Mutations in an antibody Fv designed against a Complex 1 LYR protein

The target is a Complex 1 LYR protein domain-containing protein from Mesangiospermae, or possibly one domain of it: MQKALGVYGQVLRLVRRLPKDSRPYYAKYARENFVNYRDVEANDTQFLDELFLRAYNHSLWVLNKYSVDESAATKLKEICCG

The starting Fv is: VH: QVQLQESGPGLVKPSETLSLTCTVSGFQVLAYGAHWVRQAPGKGLEWLGVINNYRSPTYNTPFTSRLTISVDTSKNQFSLKLSSVTAADTAVYYCARSDYRIIDHWGQGTLVTVSS VL: EIVLTQSPDFQSVTPKEKVTITCRASQSVLDGLHWYQQKPDQSPKLLIKHADTLQSGIPSRFSGSGSGTDFTLTINSLEAEDAATYYCQQDINYPWTFGQGTKLEIK

Folding the sequences together gives this model.
Amino acid sequence: MQKALGVYGQVLRLVRRLPKDSRPYYAKYARENFVNYRDVEANDTQFLDELFLRAYNHSLWVLNKYSVDESAATKLKEICCG
Amino acid sequence: QVQLQESGPGLVKPSETLSLTCTVSGFQVLAYGAHWVRQAPGKGLEWLGVINNYRSPTYNTPFTSRLTISVDTSKNQFSLKLSSVTAADTAVYYCARSDYRIIDHWGQGTLVTVSS
Amino acid sequence: EIVLTQSPDFQSVTPKEKVTITCRASQSVLDGLHWYQQKPDQSPKLLIKHADTLQSGIPSRFSGSGSGTDFTLTINSLEAEDAATYYCQQDINYPWTFGQGTKLEIK
Repeated sequence: MQKALGVYGQVLRLVRRLPKDSRPYYAKYARENFVNYRDVEANDTQFLDELFLRAYNHSLWVLNKYSVDESAATKLKEICCG
Repeated sequence: QVQLQESGPGLVKPSETLSLTCTVSGFQVLAYGAHWVRQAPGKGLEWLGVINNYRSPTYNTPFTSRLTISVDTSKNQFSLKLSSVTAADTAVYYCARSDYRIIDHWGQGTLVTVSS
Repeated sequence: EIVLTQSPDFQSVTPKEKVTITCRASQSVLDGLHWYQQKPDQSPKLLIKHADTLQSGIPSRFSGSGSGTDFTLTINSLEAEDAATYYCQQDINYPWTFGQGTKLEIK
């Protein structure tokens, strides 16, 4: 639960770096991802680590799509992959 | 190696319950969205509903009283039951998975005919 | 419910020509618009996600554009294997909905 909250918070921080018109969609995307993490935490930490890695990789893809420097995701990388 | 495969009877009598199972491999059903989509012969795609992990399913509005989507995690399967079928329910039924909101893999589909 | 209206419903096209298919949403779907290809007697296949991002393994002759309510799928230099029905789909609100489809035939 705590790690999932950290991931969600960092993804929302990155959403604020996106163009204004794209932010609502990716915020909704992030919220749904958080709900899925919450449901998995009770069952298997291995699945949860895989989900966090997918969240990080997706975030990198979105940042690249909108030409946002990958350095914005340093804290997210530490939480998801560190 | 992500795969989804529908199974179940191809013929169902009117008023009875249509029951299908989707068996998945290459991923854990709990980690993804599990969808059912159908296509009447010669028609377009119709989204029926989704189940995510252990949450209550979300159904397309016309089906809320007749449709049940469920998961069996021990078998890595999810299922569809559609009660009180009529000829209008004749269609190819697809199971599909979503990675969050993106349907990225589909089963091959199974034709279900509702006929006396 | 969000209605997706595709145009045209049907098009017969000569190989190597450029094809443009449109999808108009009844309300904004932001970037949550995806394109699928369905060849005869096959299941749908994801072509383009998030309006403009090509799915892995899809030929570069396919491209997508648009945001909000107006979206376009473009096929450059059409090939015979591209004969199929194309669907747009939105993921912003439940129920998820598909366009009615655009059938392409190759002359």

The site is mostly helical. The light chain faces an aromatic patch around Tyr25 and Trp61, bordered by Lys65, while the heavy chain faces Tyr29, Glu32, the stretch from Val35 to Val40, Phe47 and Arg54. Binder residues carry the prefix H: (heavy) or L: (light), target residues carry none, and numbering is sequential along each chain. All structures and binding outcomes here are in silico predictions, not measurements. Each trial modifies the incumbent, the best design so far, and is compared with it.

Trial 1 is H:Gln28→His + L:Asp52→Tyr. The glutamine, in CDR-H1, rests against Phe47, and the aspartate, in CDR-L2, forms a salt bridge with Lys65. The predicted effect on binding is a reduction. Both new rings touch the same partners, but the salt bridge is gone. That is a plausible cause, although the two mutations are not separated.

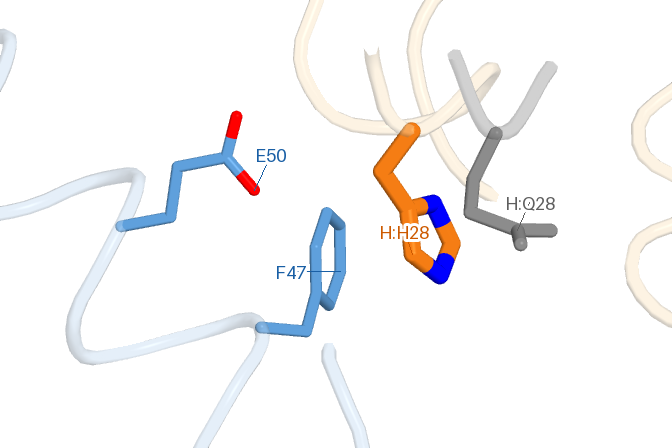
H:Gln28→His beside Phe47 and Glu50, with the old side chain gray, the new one orange and target residues blue. Dashes in these pictures mark polar contacts in a single prediction; the text goes by what most predictions agree on, which may be fewer bonds.

Trial 2, H:Gln28→Asn, shortens the amide lying against Phe47. The computed verdict is neutral, and the starting design remains the incumbent. Asparagine still reaches Phe47, suggesting that the extra methylene matters little.

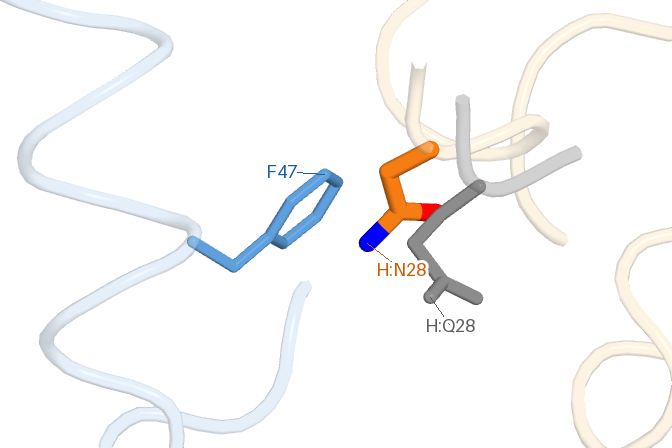
H:Gln28→Asn beside Phe47.

Trial 3 is H:Asn52→Gln + L:Ile92→Leu. The CDR-H2 asparagine only grazes Asn36, while the CDR-L3 isoleucine touches Tyr25 and hydrogen-bonds through its backbone to Lys28. The variant is predicted to be better able to bind and becomes the incumbent. H:Gln52 lies against Asn36 and Tyr37 and hydrogen-bonds to the latter, which also gains bonds to the backbones of H:Leu30 and H:Ala31. L:Leu92 keeps the Lys28 bond but leaves Tyr25. Glutamine's longer reach may secure Tyr37, though the credit belongs to the pair.

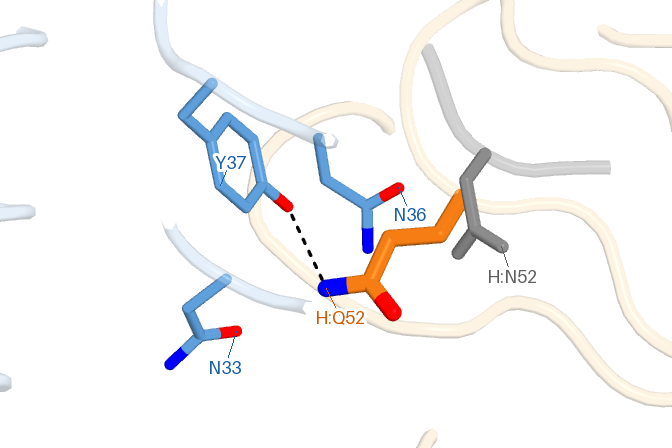
H:Asn52→Gln with Asn33, Asn36 and Tyr37.

Trial 4, H:Asp99→Tyr + L:Asp52→Tyr, replaces the CDR-H3 aspartate paired with Arg54 and the CDR-L2 aspartate paired with Lys65. The combination is predicted to hinder binding severely. The variant cannot be placed reliably on the target, so its contacts are unknown. Trading two salt bridges for bulky neutral rings probably removes important anchors.

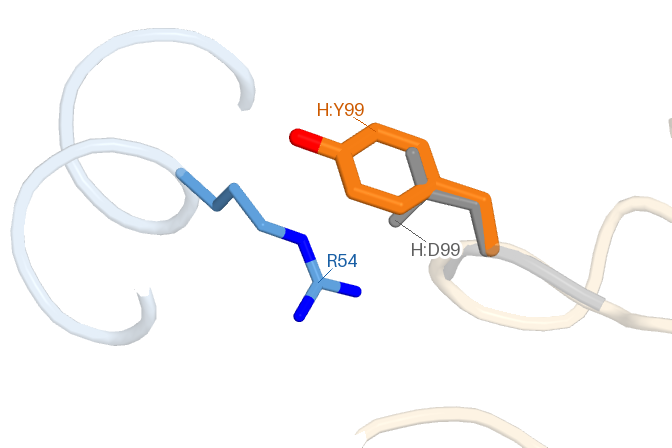
H:Asp99→Tyr beside Arg54, with the variant laid onto the incumbent's pose.

Trial 5, H:Asn53→Met, alters a CDR-H2 residue that touches Asn36 and Tyr37 and hydrogen-bonds to the Asn36 backbone. With this mutation, predicted binding stays about level, and the incumbent stands. Methionine contacts Asn36, Val40 and Leu51, and H:Tyr54 settles against Asp39 and Val40. However, H:Leu30 and H:Ala31 lose their bonds to Tyr37, so gains and losses may cancel.

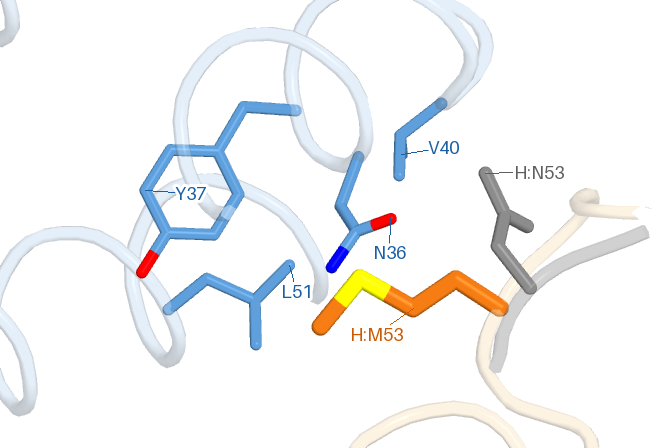
H:Asn53→Met with Asn36, Tyr37, Val40 and Leu51.

Trial 6 is L:Leu30→Asp + L:Asp52→Arg. The CDR-L1 leucine covers Pro24 and Tyr25, and the aspartate pairs with Lys65. The variant loses a great deal of predicted affinity, and no dependable binding arrangement emerges. Either mutation could be responsible, since one puts a charge on a nonpolar patch near Asp21 and the other sets a positive charge against a lysine.

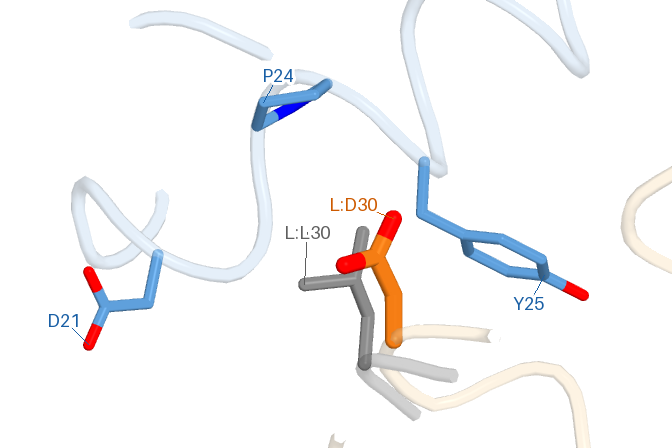
L:Leu30→Asp with Asp21, Pro24 and Tyr25.

Trial 7, H:Gln52→Lys, replaces the amide that touches Asn36 and bonds to Tyr37. Judged against the incumbent, the modelled effect is weaker binding. Lysine merely brushes Asn36, and the two backbone bonds to Tyr37 gained in trial 3 disappear. Length alone thus seems insufficient, and the glutamine amide probably helps organize this region.

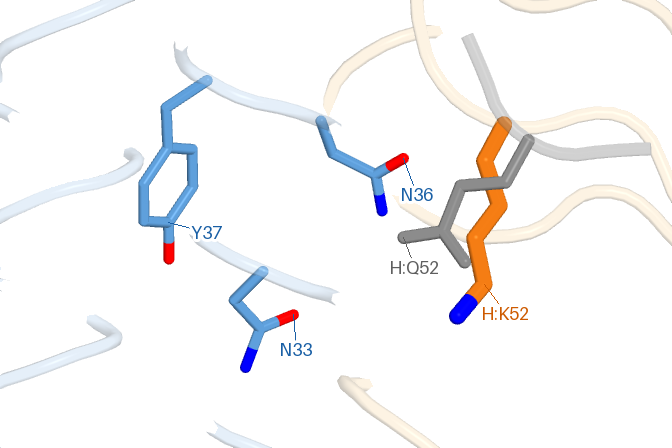
H:Gln52→Lys with Asn33, Asn36 and Tyr37.

Trial 8, L:Thr53→Leu, changes a CDR-L2 residue resting on Trp61. The computed verdict is a loss. Leucine still touches Trp61, while H:Tyr100 gains contact with Ala55 and H:Leu30 loses its bond to Tyr37. A hydroxyl may suit this spot near Lys65 better than a pure hydrocarbon, but the contacts give no clear explanation.

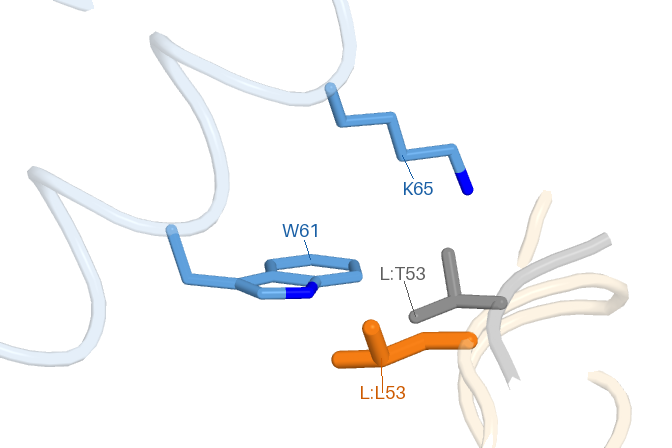
L:Thr53→Leu beside Trp61 and Lys65.

Trial 9, H:Gln28→Tyr, puts a large ring where glutamine meets Phe47. The variant is expected to be far less able to bind. Tyrosine does not stack on Phe47, and instead touches and hydrogen-bonds to Gln46. It may be too bulky for the original position, but this small exchange of contacts hardly explains so large a loss.

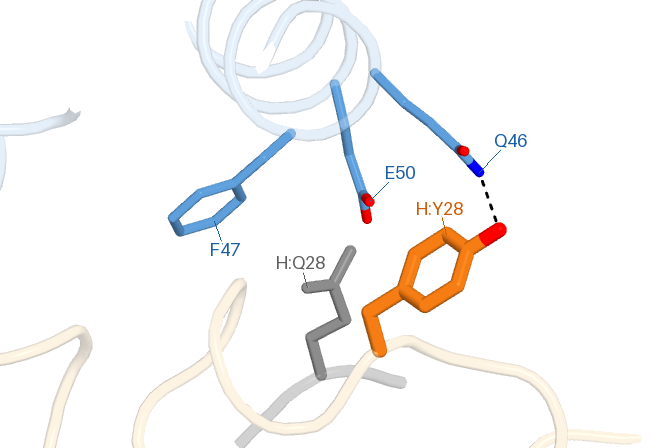
H:Gln28→Tyr with Gln46, Phe47 and Glu50.

Trial 10 is L:His50→Phe. This CDR-L2 histidine sits among Tyr25, Tyr29, Trp61 and Lys65 and hydrogen-bonds to both tyrosines. The mutation hinders modelled binding. Phenylalanine keeps the packing against Tyr25 and Trp61 and a backbone bond to Lys65, but bonds to neither tyrosine. The pocket appears to favor a ring with polar atoms.

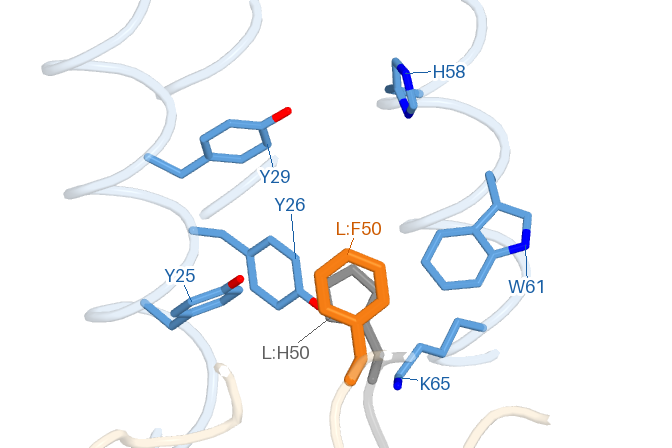
L:His50→Phe with Tyr25, Tyr26, Tyr29, His58, Trp61 and Lys65.

Trial 11 is H:Tyr32→Arg + L:Leu30→Val. The CDR-H1 tyrosine lies against Arg54 and makes a backbone bond to Tyr37, while the leucine covers Pro24 and Tyr25. When both are changed, predicted binding goes down. H:Arg32 brings a like charge close to Arg54 and loses the Tyr37 bond, and L:Val30 exchanges Pro24 for Ser22. Repulsion is a likely contributor, though the shorter valine may share the blame.

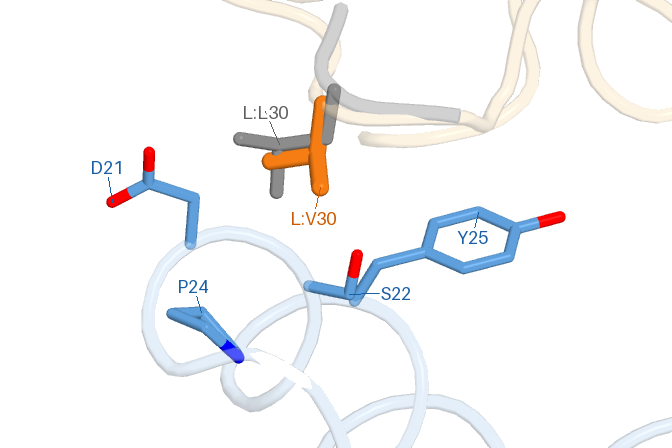
L:Leu30→Val with Asp21, Ser22, Pro24 and Tyr25.

Trial 12 is H:Ala31→His + L:Thr53→Tyr. The CDR-H1 alanine touches Phe47 and makes backbone bonds to Tyr37 and Arg54, and the threonine rests on Trp61. The variant roughly keeps its predicted affinity and is not carried forward. Both packing contacts survive and the histidine adds a hydrogen bond to Glu50, but Tyr37 loses its bonds to heavy-chain positions 30, 31 and 52. These changes may offset one another.

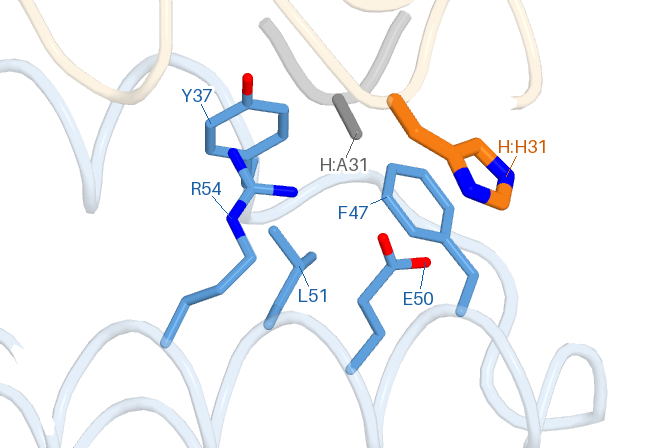
H:Ala31→His with Tyr37, Phe47, Glu50, Leu51 and Arg54.

Trial 13, H:Asn53→Gly, removes the side chain that touches Asn36 and Tyr37 and bonds to the Asn36 backbone. The predicted effect on binding is an improvement, and the variant becomes the incumbent. Glycine itself makes little contact, but neighboring H:Tyr54 forms a backbone-to-backbone hydrogen bond with Asn36 and lies against Asp39 and Val40. Glycine's small size and flexibility probably let the loop fit more closely. Methionine produced similar H:Tyr54 packing without a net gain, perhaps because it lacked this bond and disturbed those to Tyr37.

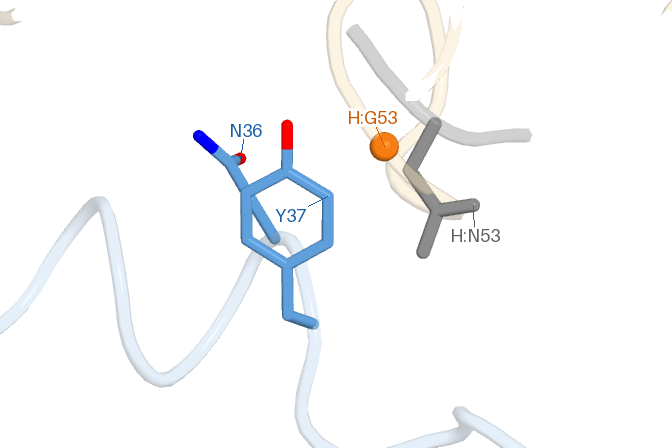
H:Asn53→Gly beside Asn36 and Tyr37.

Trial 14 repeats H:Gln28→Asn in the new incumbent, where the glutamine has left Phe47 and only grazes Glu50. The computed verdict is again neutral, and glutamine is retained. Asparagine scarcely reaches Phe47 or Glu50, consistent with a peripheral position where either amide serves.

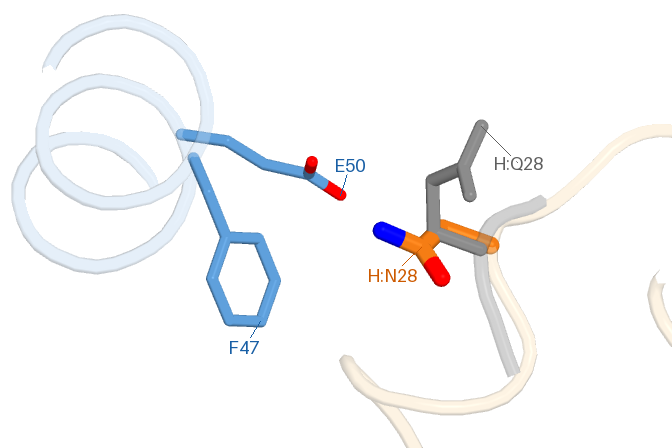
H:Gln28→Asn beside Phe47 and Glu50.

Trial 15, L:Asp31→Glu, lengthens a CDR-L1 carboxylate that hydrogen-bonds to Ser22 and Tyr66. The variant is expected to be about as able to bind as the incumbent, which stays. Glutamate keeps both bonds and adds packing against Tyr25 and Tyr26, a hydrogen bond to Tyr26 and a salt bridge with Lys65. These extra contacts bring no evident benefit, possibly because ordering a longer charged side chain has its own cost.

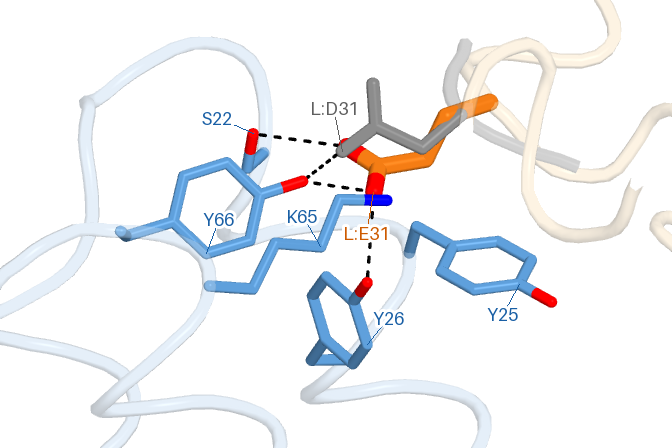
L:Asp31→Glu with Ser22, Tyr25, Tyr26, Lys65 and Tyr66.

Trial 16, L:Leu30→Arg, changes only the leucine over Pro24 and Tyr25. The mutation is predicted to hinder binding greatly, and the complex can no longer be modelled with confidence. A long charged side chain presumably suits these ring surfaces poorly. Together with the paired aspartate and valine mutations, this suggests a preference for a nonpolar residue of leucine's size.

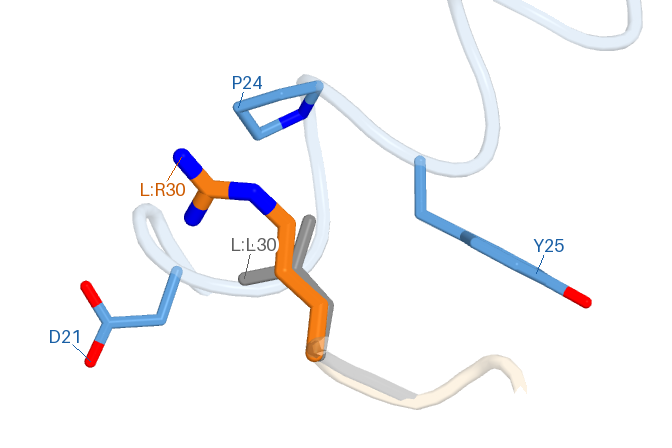
L:Leu30→Arg with Asp21, Pro24 and Tyr25.

Trial 17, H:Gly53→Gln, adds a side chain where glycine just brushes Asn36 and Tyr37. With this mutation, predicted binding goes down. Glutamine touches and hydrogen-bonds to Asn36, but H:Gln52 loses its contact there, and H:Leu30 and H:Ala31 lose their bonds to Tyr37. The added bulk probably gains a local contact at the expense of the surrounding fit.

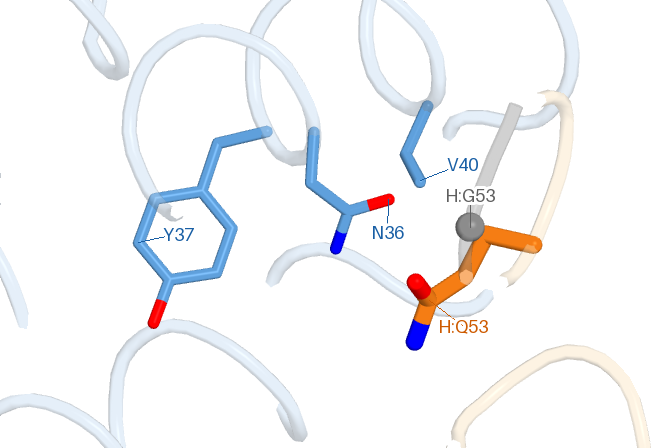
H:Gly53→Gln with Asn36, Tyr37 and Val40.

The best design overall is that of trial 13, which carries H:Asn52→Gln + H:Asn53→Gly + L:Ile92→Leu. It is predicted to bind far better than the starting Fv, and its interface is modelled with moderate confidence.

Its sequence is: VH: QVQLQESGPGLVKPSETLSLTCTVSGFQVLAYGAHWVRQAPGKGLEWLGVIQGYRSPTYNTPFTSRLTISVDTSKNQFSLKLSSVTAADTAVYYCARSDYRIIDHWGQGTLVTVSS VL: EIVLTQSPDFQSVTPKEKVTITCRASQSVLDGLHWYQQKPDQSPKLLIKHADTLQSGIPSRFSGSGSGTDFTLTINSLEAEDAATYYCQQDLNYPWTFGQGTKLEIK

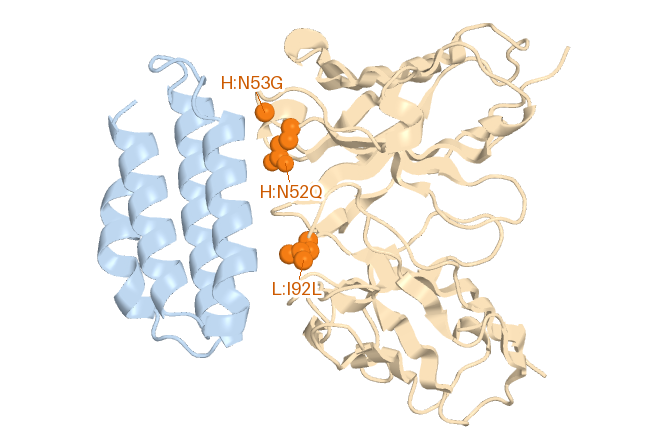
The final complex, with the target pale blue, the binder pale orange and side chains that differ from the start as orange spheres.

Around Asn36 and Tyr37, the predictions favor a close loop fit built on hydrogen bonds. H:Gln52 supplies an amide long enough to reach Tyr37, H:Gly53 appears to let H:Tyr54 meet the target backbone, and the H:Leu30 and H:Ala31 backbones also hold Tyr37. On the aromatic patch, they favor nonpolar L:Leu30 over Pro24 and Tyr25, the polar ring of L:His50, and L:Thr53 rather than leucine beside Trp61. The favored design also matches charges, pairing H:Asp99 with Arg54, L:Asp52 with Lys65 and H:Arg101 with Glu32, while H:Tyr100 packs among Tyr29, Asn33, Arg54 and His58. None of these four binder residues is tested alone. Either amide serves at heavy-chain position 28, and either acid at light-chain position 31.

The predictions disfavor a charged replacement for L:Leu30, tyrosine for H:Gln28, lysine for H:Gln52, glutamine for H:Gly53 and phenylalanine for L:His50. On the evidence of paired mutations, they also argue against removing the acids that face Arg54 and Lys65, or placing positive charge beside either residue.